Engineer: The target is a bacterial HTH arsR-type domain-containing protein: MSTRQPASQLLDAGDPVLGEATALLKAMANENRLRILCLLNGTELSVSELNAKLSLSQSALSQHLAILRREGMVTTRRSSQTIYYSLQGEHAKRIIDALAKLYLA

The starting antibody Fv, with heavy (HC) and light (LC) chains each numbered sequentially, is: VH: EVQLVESGGGLVQPGRSLKLSCLASGSTSDLFGMKWIRQAPGKGLEWVASIDDDGDDTYYADTVKGRFTISRDNARNTLYLQMTSLRSEDTALYYCAADQFDRYGGIKEFWGPGTVVTVSS VL: EIVLTQSPTTMAASPGEKVTLNCLASSSVRVITWYQQKSGASPKLWIYGTSNLASGVPNRFSGSGSGTSYSLAISSMEAEDVATYYCLHGGIGSPSTFGAGTKLELK

This is the structural model for those sequences.
Amino acid sequence: MSTRQPASQLLDAGDPVLGEATALLKAMANENRLRILCLLNGTELSVSELNAKLSLSQSALSQHLAILRREGMVTTRRSSQTIYYSLQGEHAKRIIDALAKLYLA
Amino acid sequence: EVQLVESGGGLVQPGRSLKLSCLASGSTSDLFGMKWIRQAPGKGLEWVASIDDDGDDTYYADTVKGRFTISRDNARNTLYLQMTSLRSEDTALYYCAADQFDRYGGIKEFWGPGTVVTVSS
Amino acid sequence: EIVLTQSPTTMAASPGEKVTLNCLASSSVRVITWYQQKSGASPKLWIYGTSNLASGVPNRFSGSGSGTSYSLAISSMEAEDVATYYCLHGGIGSPSTFGAGTKLELK
Repeated sequence: MSTRQPASQLLDAGDPVLGEATALLKAMANENRLRILCLLNGTELSVSELNAKLSLSQSALSQHLAILRREGMVTTRRSSQTIYYSLQGEHAKRIIDALAKLYLA
Repeated sequence: EVQLVESGGGLVQPGRSLKLSCLASGSTSDLFGMKWIRQAPGKGLEWVASIDDDGDDTYYADTVKGRFTISRDNARNTLYLQMTSLRSEDTALYYCAADQFDRYGGIKEFWGPGTVVTVSS
Repeated sequence: EIVLTQSPTTMAASPGEKVTLNCLASSSVRVITWYQQKSGASPKLWIYGTSNLASGVPNRFSGSGSGTSYSLAISSMEAEDVATYYCLHGGIGSPSTFGAGTKLELK
């Protein structure tokens, strides 16, 4: 089997890789979490700034951020009393790019 | 503040069954993920099973799959571990742990003191 | 199944020394969690999401890594840091696996 076919490579890599990919997709599979990831692409926003852009309850936003943080998709920086969020790693950026190519081309 | 207390451990013979309970008390709103972790005497931590907030998704270590069942009763704030076909290798201190959403995207995690299960002839 | 190999198995450090504990995954993962366990006590969540300190964890701790190689670092060892540290892969939405732990002692 040629190793240049991505789907075959993914299957050949086995259960650990498929498990990681599934966890990534599950973490992104929510409209509000996808919006958060898009808003953080290339920038940094405070919790207040995210809340203003999303019109979510404080509790709902906090739960979505906690999920993304636990999954290693976002990271935080504190400045005085303010918590700022930004993307962690490249996985979310690359999936967002793929989605943009699929729907906006 | 959340407190977790495990119960139901004891000495049992191989092949027998035992049901562990873990009662959550205190400010238990926003608990979401719960799990069992065990530690054999003088050994490291071993994850046993996890369950999500609504009880629909459960996950098991390969070493216990088919023998142990995790469940939760949210009305009673109680997590369960039904253990069957017990083996000497299941001898351990069994911990209950729970995750709670915190403000600003934080997570808190609480652990009980554990309950001892000894499987011996 | 992901296997996590922690090194060193045991480490001793003097107060003020920098400490680095390693967690090597058998295949690429996105996130590692760390636990601290003191002798005779229940484990505590220490670092989650690879780099996020749990509540109450001193700022001298940090977590980092990507792919197969992850670490927990202490910028300046203190006596209260004596414990066994475990890395974990996985979470509520997937099977989990602990490493065997690194025992950190005071020299």

Analyst: All structures and binding outcomes here are predicted rather than measured.

Engineer: Should I expect HC Tyr104Arg + HC Gly106Val + LC Arg30Pro + LC Ile92Leu to boost binding?

Analyst: No, expect a steep decline. In the starting design, LC Arg30 in CDR-L1 forms salt bridges with the target's Glu20 and Glu71, while HC Tyr104 in CDR-H3 rests on target Val47 and Ile83. Proline has neither a charge nor a backbone NH, so it plausibly hurts, but this candidate has no reliable pose to show which mutation matters.

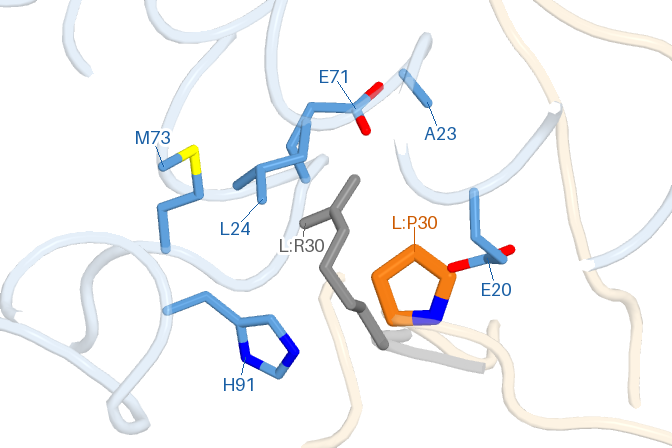
LC Arg30Pro overlaid on the earlier pose near target Glu20 and Glu71, with the old side chain gray, the new orange and target residues blue. The close-ups each come from a single predicted structure, whose polar contacts are dashed; the description keeps to bonds found in a majority of the models.

Engineer: Tell me if HC Ile107Leu + LC His89Arg compromises binding.

Analyst: Yes, predicted binding is badly compromised. HC Ile107 in CDR-H3 normally lies against the target's Ala66 and Arg70, and LC His89 in CDR-L3 hydrogen-bonds to target Glu20. Arginine suits glutamate in charge but may be too long here. With no dependable pose, that remains a guess.

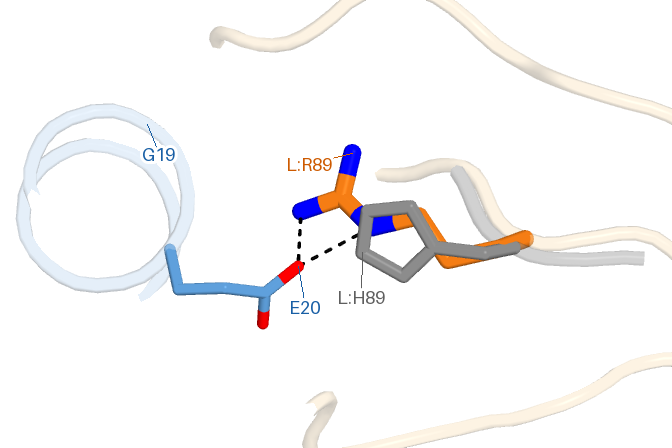
LC His89Arg beside target Gly19 and Glu20.

Engineer: Is HC Phe101Thr + LC Gly90Tyr harmful or helpful?

Analyst: Helpful, the prediction says, and both carry forward. The smaller HC Thr101 keeps contact with target Gln63 and Ala66, trading Ile67 for Ser62. LC Tyr90 makes no consistent contact. Two backbone hydrogen bonds to target Ser62 disappear, but HC Asp54 and Asp57 in CDR-H2 gain salt bridges to target Arg33 and Lys26, respectively. Shedding the ring may let the heavy chain settle differently, though neither mutation is isolated.

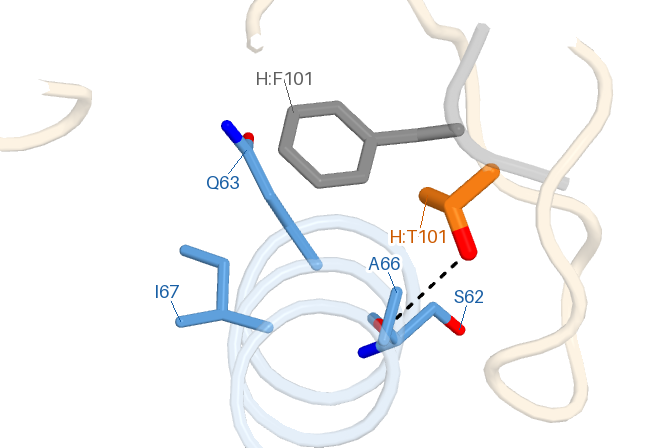
HC Phe101Thr with target Ser62, Gln63, Ala66 and Ile67.

Engineer: Should I expect a boost from HC Asp54Ser + HC Tyr59Arg + HC Asp102Thr + LC Ser27Asn?

Analyst: No, expect a decline from the best design so far. HC Ser54 loses the salt bridge to target Arg33, and HC Arg59 replaces a hydrogen bond to target Lys26 with a nearby like charge. Both probably suit this basic patch poorly. HC Thr102 also loses a backbone hydrogen bond to target Ser62, while LC Asn27 still touches target Pro16.

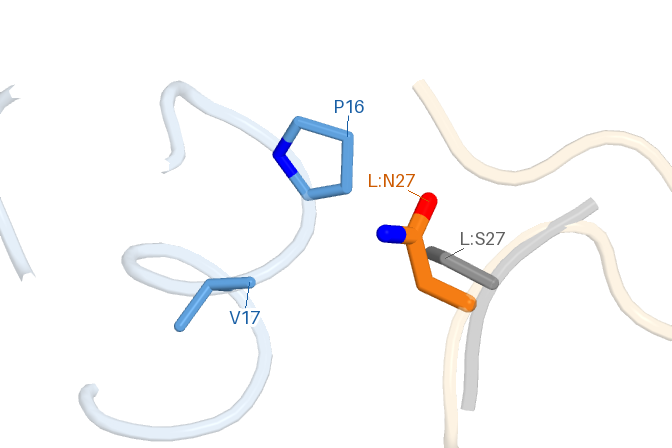
LC Ser27Asn near target Pro16 and Val17.

Engineer: Tell me if HC Asp54Thr + HC Asp99Tyr + LC Val29Ile compromises binding.

Analyst: Yes, severely, according to the prediction, and no trustworthy pose emerges. The replaced HC Asp54 and Asp99 pair with target Arg33 and Arg70, respectively, and LC Val29 sits against target Glu20. Removing two acids that face arginines is a plausible cause.

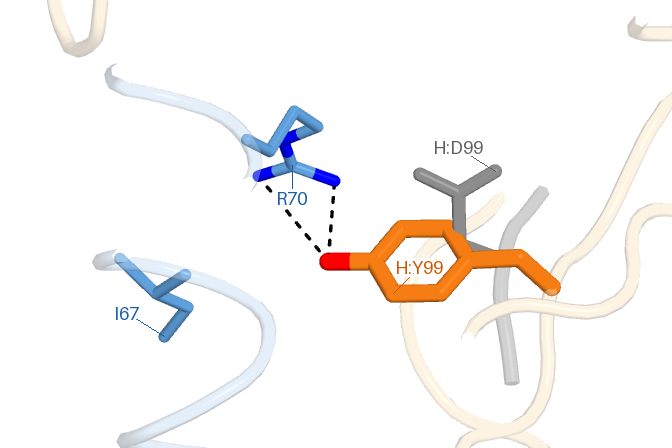
HC Asp99Tyr near target Ile67 and Arg70.

Engineer: Is HC Asp30Gly + HC Gly33Thr + LC Tyr48His + LC Gly49Val harmful or helpful?

Analyst: Harmful, by the prediction. LC Tyr48, a framework residue, lies against target Arg69 and Arg70; histidine loses that contact, although LC Val49 now presses on Arg69. The two CDR-H1 replacements only graze the target. CDR-H2 also loses its bonds to target Lys26 and Arg33, suggesting a wider shift.

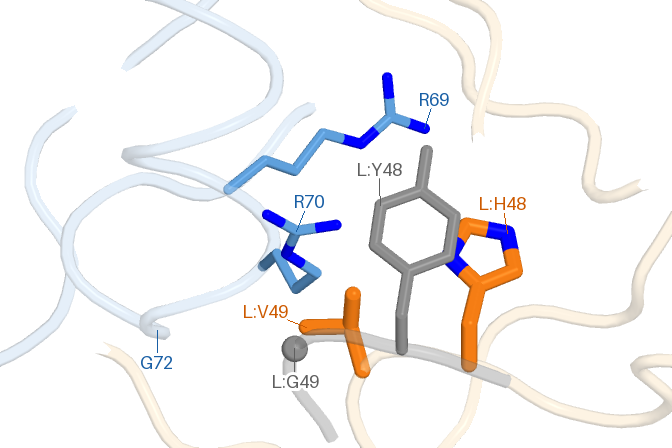
LC Gly49Val and LC Tyr48His near target Arg69, Arg70 and Gly72.

Engineer: Should I expect HC Asp30Asn + HC Gly55Asp + LC Ile92Leu to boost binding?

Analyst: Yes, a boost is predicted, making this the best design so far. HC Asp55 adds a salt bridge to target Lys26 where glycine had no steady contact. LC Leu92 stays on that lysine and trades target Ala23 for Glu71, while HC Asn30 only brushes target Ser59 and Gln63. The added acid is an appealing explanation, but the three share the credit.

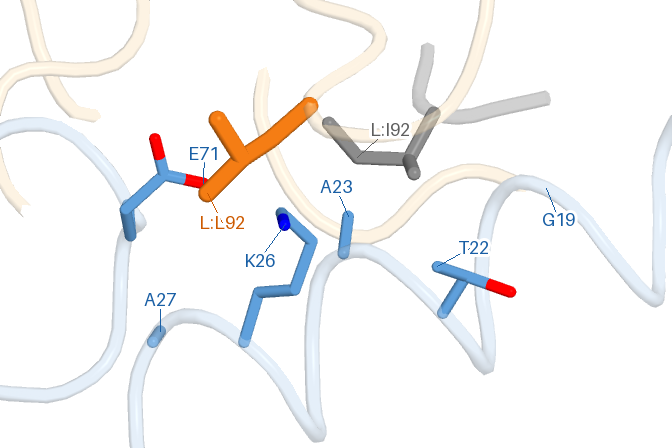
LC Ile92Leu with target Ala23, Lys26 and Glu71.

Engineer: Tell me if HC Ile107Glu + LC Tyr48Gln + LC His89Tyr + LC Leu92Thr compromises binding.

Analyst: Yes, modelled binding falls sharply despite new polar contacts. HC Glu107 forms a salt bridge with target Arg69, LC Gln48 hydrogen-bonds to the same residue, and LC Thr92 bonds to target Glu71. LC Tyr89 keeps the bond to target Glu20. However, HC Ile107's packing on target Ala66 and Arg70 goes, as does HC Tyr104's on target Ile83. Polar groups pay to shed water, so their bonds may not make up for lost packing.

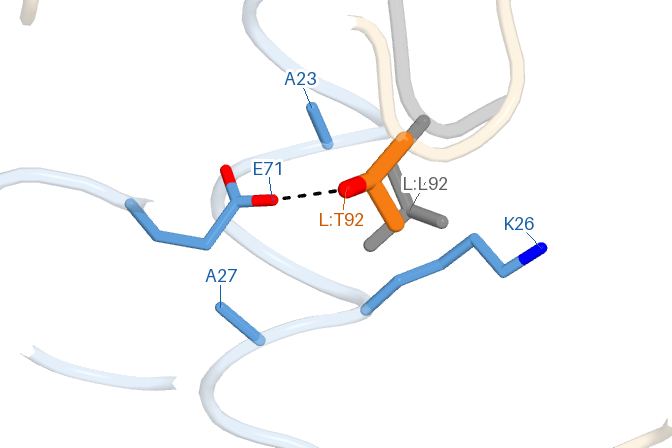
LC Leu92Thr among target Ala23, Lys26, Ala27 and Glu71.

Engineer: Is HC Gly106Thr + LC Ile32Met + LC Gly91Ser + LC Leu92Tyr harmful or helpful?

Analyst: Helpful in the prediction, so all four join the best design so far. Two former glycines gain hydrogen bonds, HC Thr106 to target Arg69 and LC Ser91 to target Glu71. LC Tyr92 adds target Ala23, Ala27 and Ile67 to leucine's contacts, while LC Met32 has no steady partner. Small hydroxyl groups and broader packing may together outweigh losing the salt bridge between HC Asp99 and target Arg70.

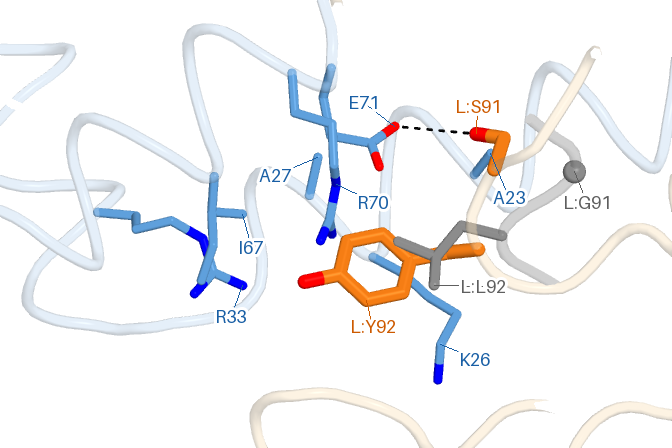
LC Leu92Tyr and LC Gly91Ser with target Ala23, Lys26, Ala27, Ile67 and Glu71.

Engineer: Should I expect a boost from HC Asp102Arg + HC Tyr104Phe?

Analyst: No, expect a large decline. HC Phe104 preserves tyrosine's packing on target Ile83 and backbone bond to target Tyr85. HC Arg102, however, loses its backbone bond to target Ser62, and neighboring HC Arg103 slips off target Gln58. I suspect the charge reversal disturbs CDR-H3, but cannot clear the missing hydroxyl.

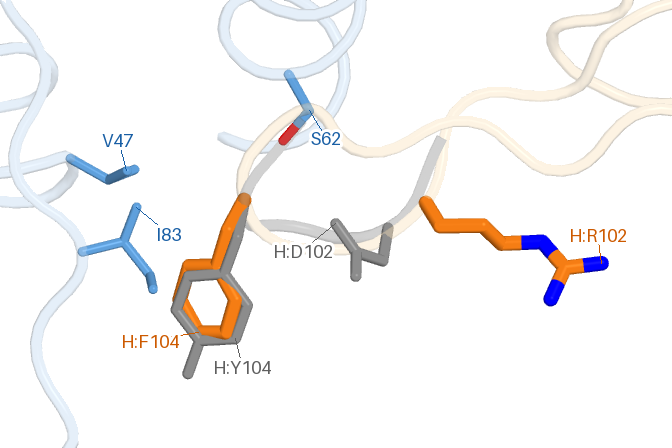
HC Tyr104Phe and HC Asp102Arg near target Val47, Ser62 and Ile83.

Engineer: Tell me if HC Phe32Asn + LC Ser27Ile compromises binding.

Analyst: Yes, the predicted loss is large. HC Phe32 in CDR-H1 covers target Gln63 and Ile67, whereas asparagine just skims Gln63. HC Asp53 also loses target Ile67 and Arg70. LC Ile27 gains packing on target Pro16, Val17 and Glu20, but that apparently cannot offset the heavy chain's losses.

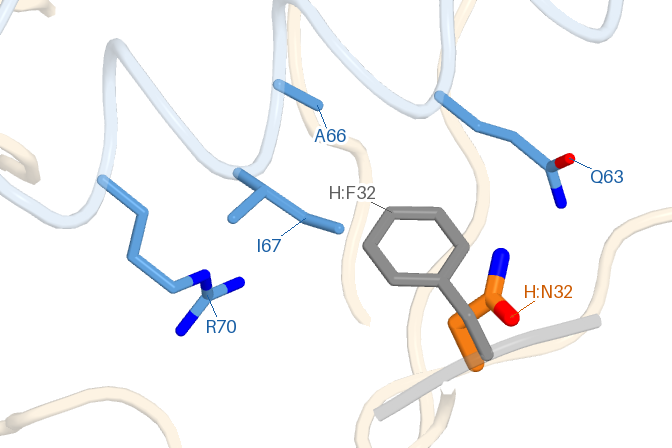
HC Phe32Asn near target Gln63, Ile67 and Arg70.

Engineer: Is HC Phe32Val + HC Gly105Tyr harmful or helpful?

Analyst: Very harmful, the modelling suggests. HC Val32 keeps target Gln63 but misses Ile67. HC Tyr105 gains packing on target Val47 and Ile83 and a hydrogen bond to Gln58, yet HC Asp102 loses its backbone bond to target Ser62. The new ring may distort CDR-H3, and valine may be too small to replace phenylalanine.

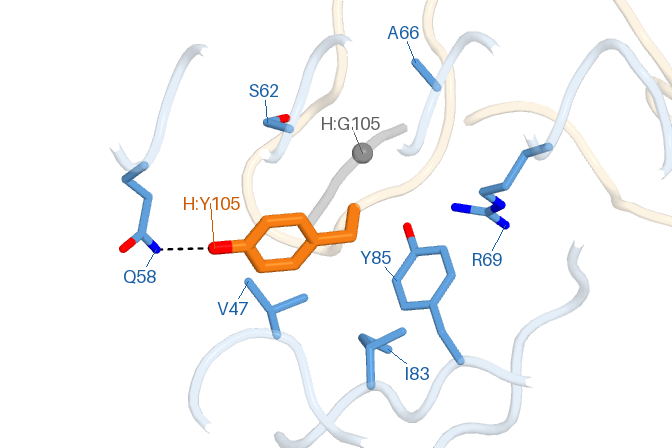
HC Gly105Tyr near target Val47, Gln58, Arg69 and Ile83.

Engineer: Should I expect HC Arg103Lys + LC Arg30Trp + LC Asn52His to boost binding?

Analyst: No, expect a major decline. LC Trp30 retains backbone-mediated bonds but cannot form arginine's salt bridges to target Glu20 and Glu71. LC His52 in CDR-L2 loses asparagine's hydrogen bonds to target Arg69, and HC Lys103 loses a backbone bond to target Ser62. Any of these could contribute, with the lost charge pairing my main suspect.

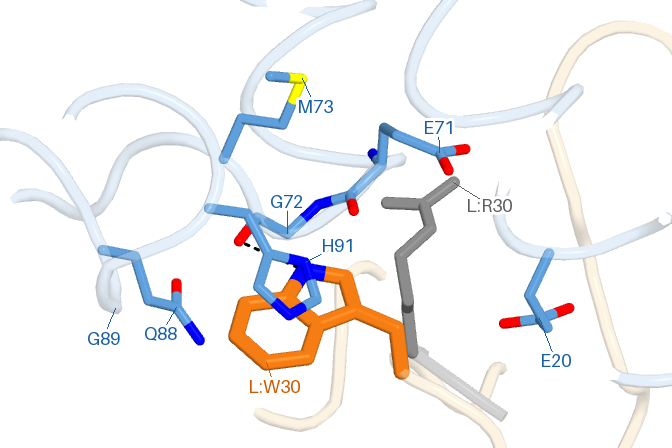
LC Arg30Trp with target Glu20, Glu71, Gly72 and His91.

Engineer: Tell me if HC Asp53Ser + HC Asp54Gly compromises binding.

Analyst: Yes, predicted binding is weaker. HC Ser53 gives up packing on target Ile67 and a salt bridge to Arg70, while HC Gly54 gives up the bridge to target Arg33. HC Asp99 pairs with target Arg70 instead, which seems insufficient to replace both CDR-H2 acids.

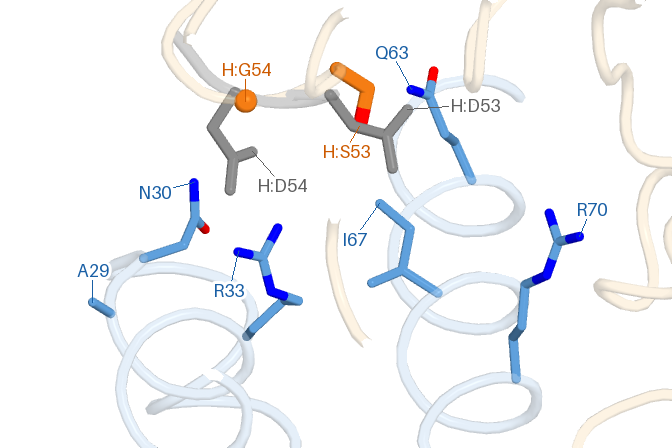
HC Asp53Ser and HC Asp54Gly near target Arg33, Ile67 and Arg70.

Engineer: Is HC Asp54Glu + LC Ser28Asn + LC Tyr92Leu harmful or helpful?

Analyst: Neither, going by the prediction, so the best design so far stands. HC Glu54 keeps the salt bridge to target Arg33 and adds a hydrogen bond to target Asn30. LC Asn28, like serine, hardly reaches target Glu20. LC Leu92 gives up target Ala23 and Ile67 but holds Lys26 and Glu71, plus Ala27. The changes may cancel, or each may matter little.

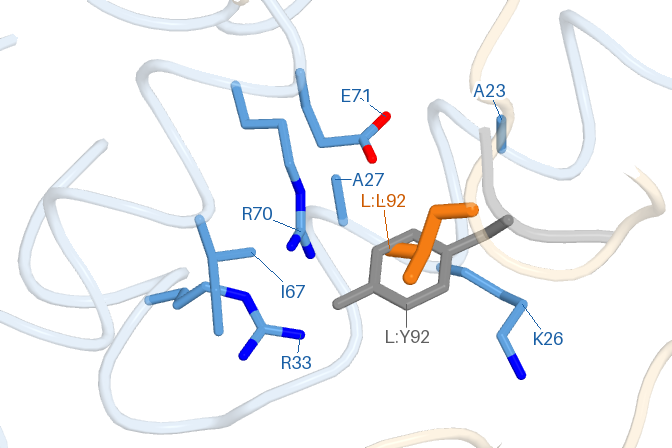
LC Tyr92Leu among target Ala23, Lys26, Ala27, Ile67 and Glu71.

Engineer: Which design is best overall, and what does this target want?

Analyst: The ninth candidate, which has a confident modelled interface and is predicted to bind far better than the start. It carries HC Asp30Asn + HC Gly55Asp + HC Phe101Thr + HC Gly106Thr + LC Ile32Met + LC Gly90Tyr + LC Gly91Ser + LC Ile92Tyr: VH: EVQLVESGGGLVQPGRSLKLSCLASGSTSNLFGMKWIRQAPGKGLEWVASIDDDDDDTYYADTVKGRFTISRDNARNTLYLQMTSLRSEDTALYYCAADQTDRYGTIKEFWGPGTVVTVSS VL: EIVLTQSPTTMAASPGEKVTLNCLASSSVRVMTWYQQKSGASPKLWIYGTSNLASGVPNRFSGSGSGTSYSLAISSMEAEDVATYYCLHYSYGSPSTFGAGTKLELK

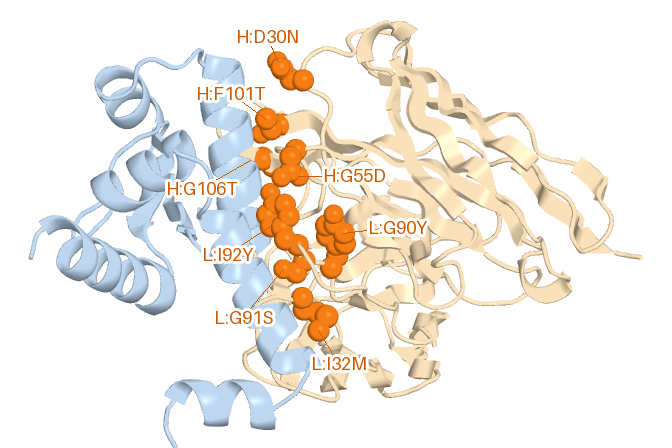
The final complex, with the target pale blue, the binder pale orange and side chains differing from the start as orange spheres.

Analyst: Since mutations come in groups, individual preferences are inferences. The predictions favor an acidic CDR-H2 facing the target's Lys26, Arg33 and Arg70, including aspartate at HC 53 and either aspartate or glutamate at HC 54. Opposite the target's Glu20 and Glu71, they favor LC Arg30, supported by hydrogen bonds from LC His89 and Ser91.

Along the target helix from Ser62 to Arg70, they favor packing by HC Phe32, HC Ile107 and LC Tyr48, small threonines at HC 101 and 106, and hydrogen bonds from LC Asn52 and the CDR-H3 backbone. HC Tyr104 covers target Ile83, and either tyrosine or leucine suits LC 92 beside target Lys26.

The predictions argue against stripping acids from CDR-H2, placing positive charge near target Lys26, replacing LC Arg30, shrinking HC Phe32, disturbing CDR-H3's bonds to target Ser62 with long or bulky residues, and trading hydrophobic packing for polar bonds.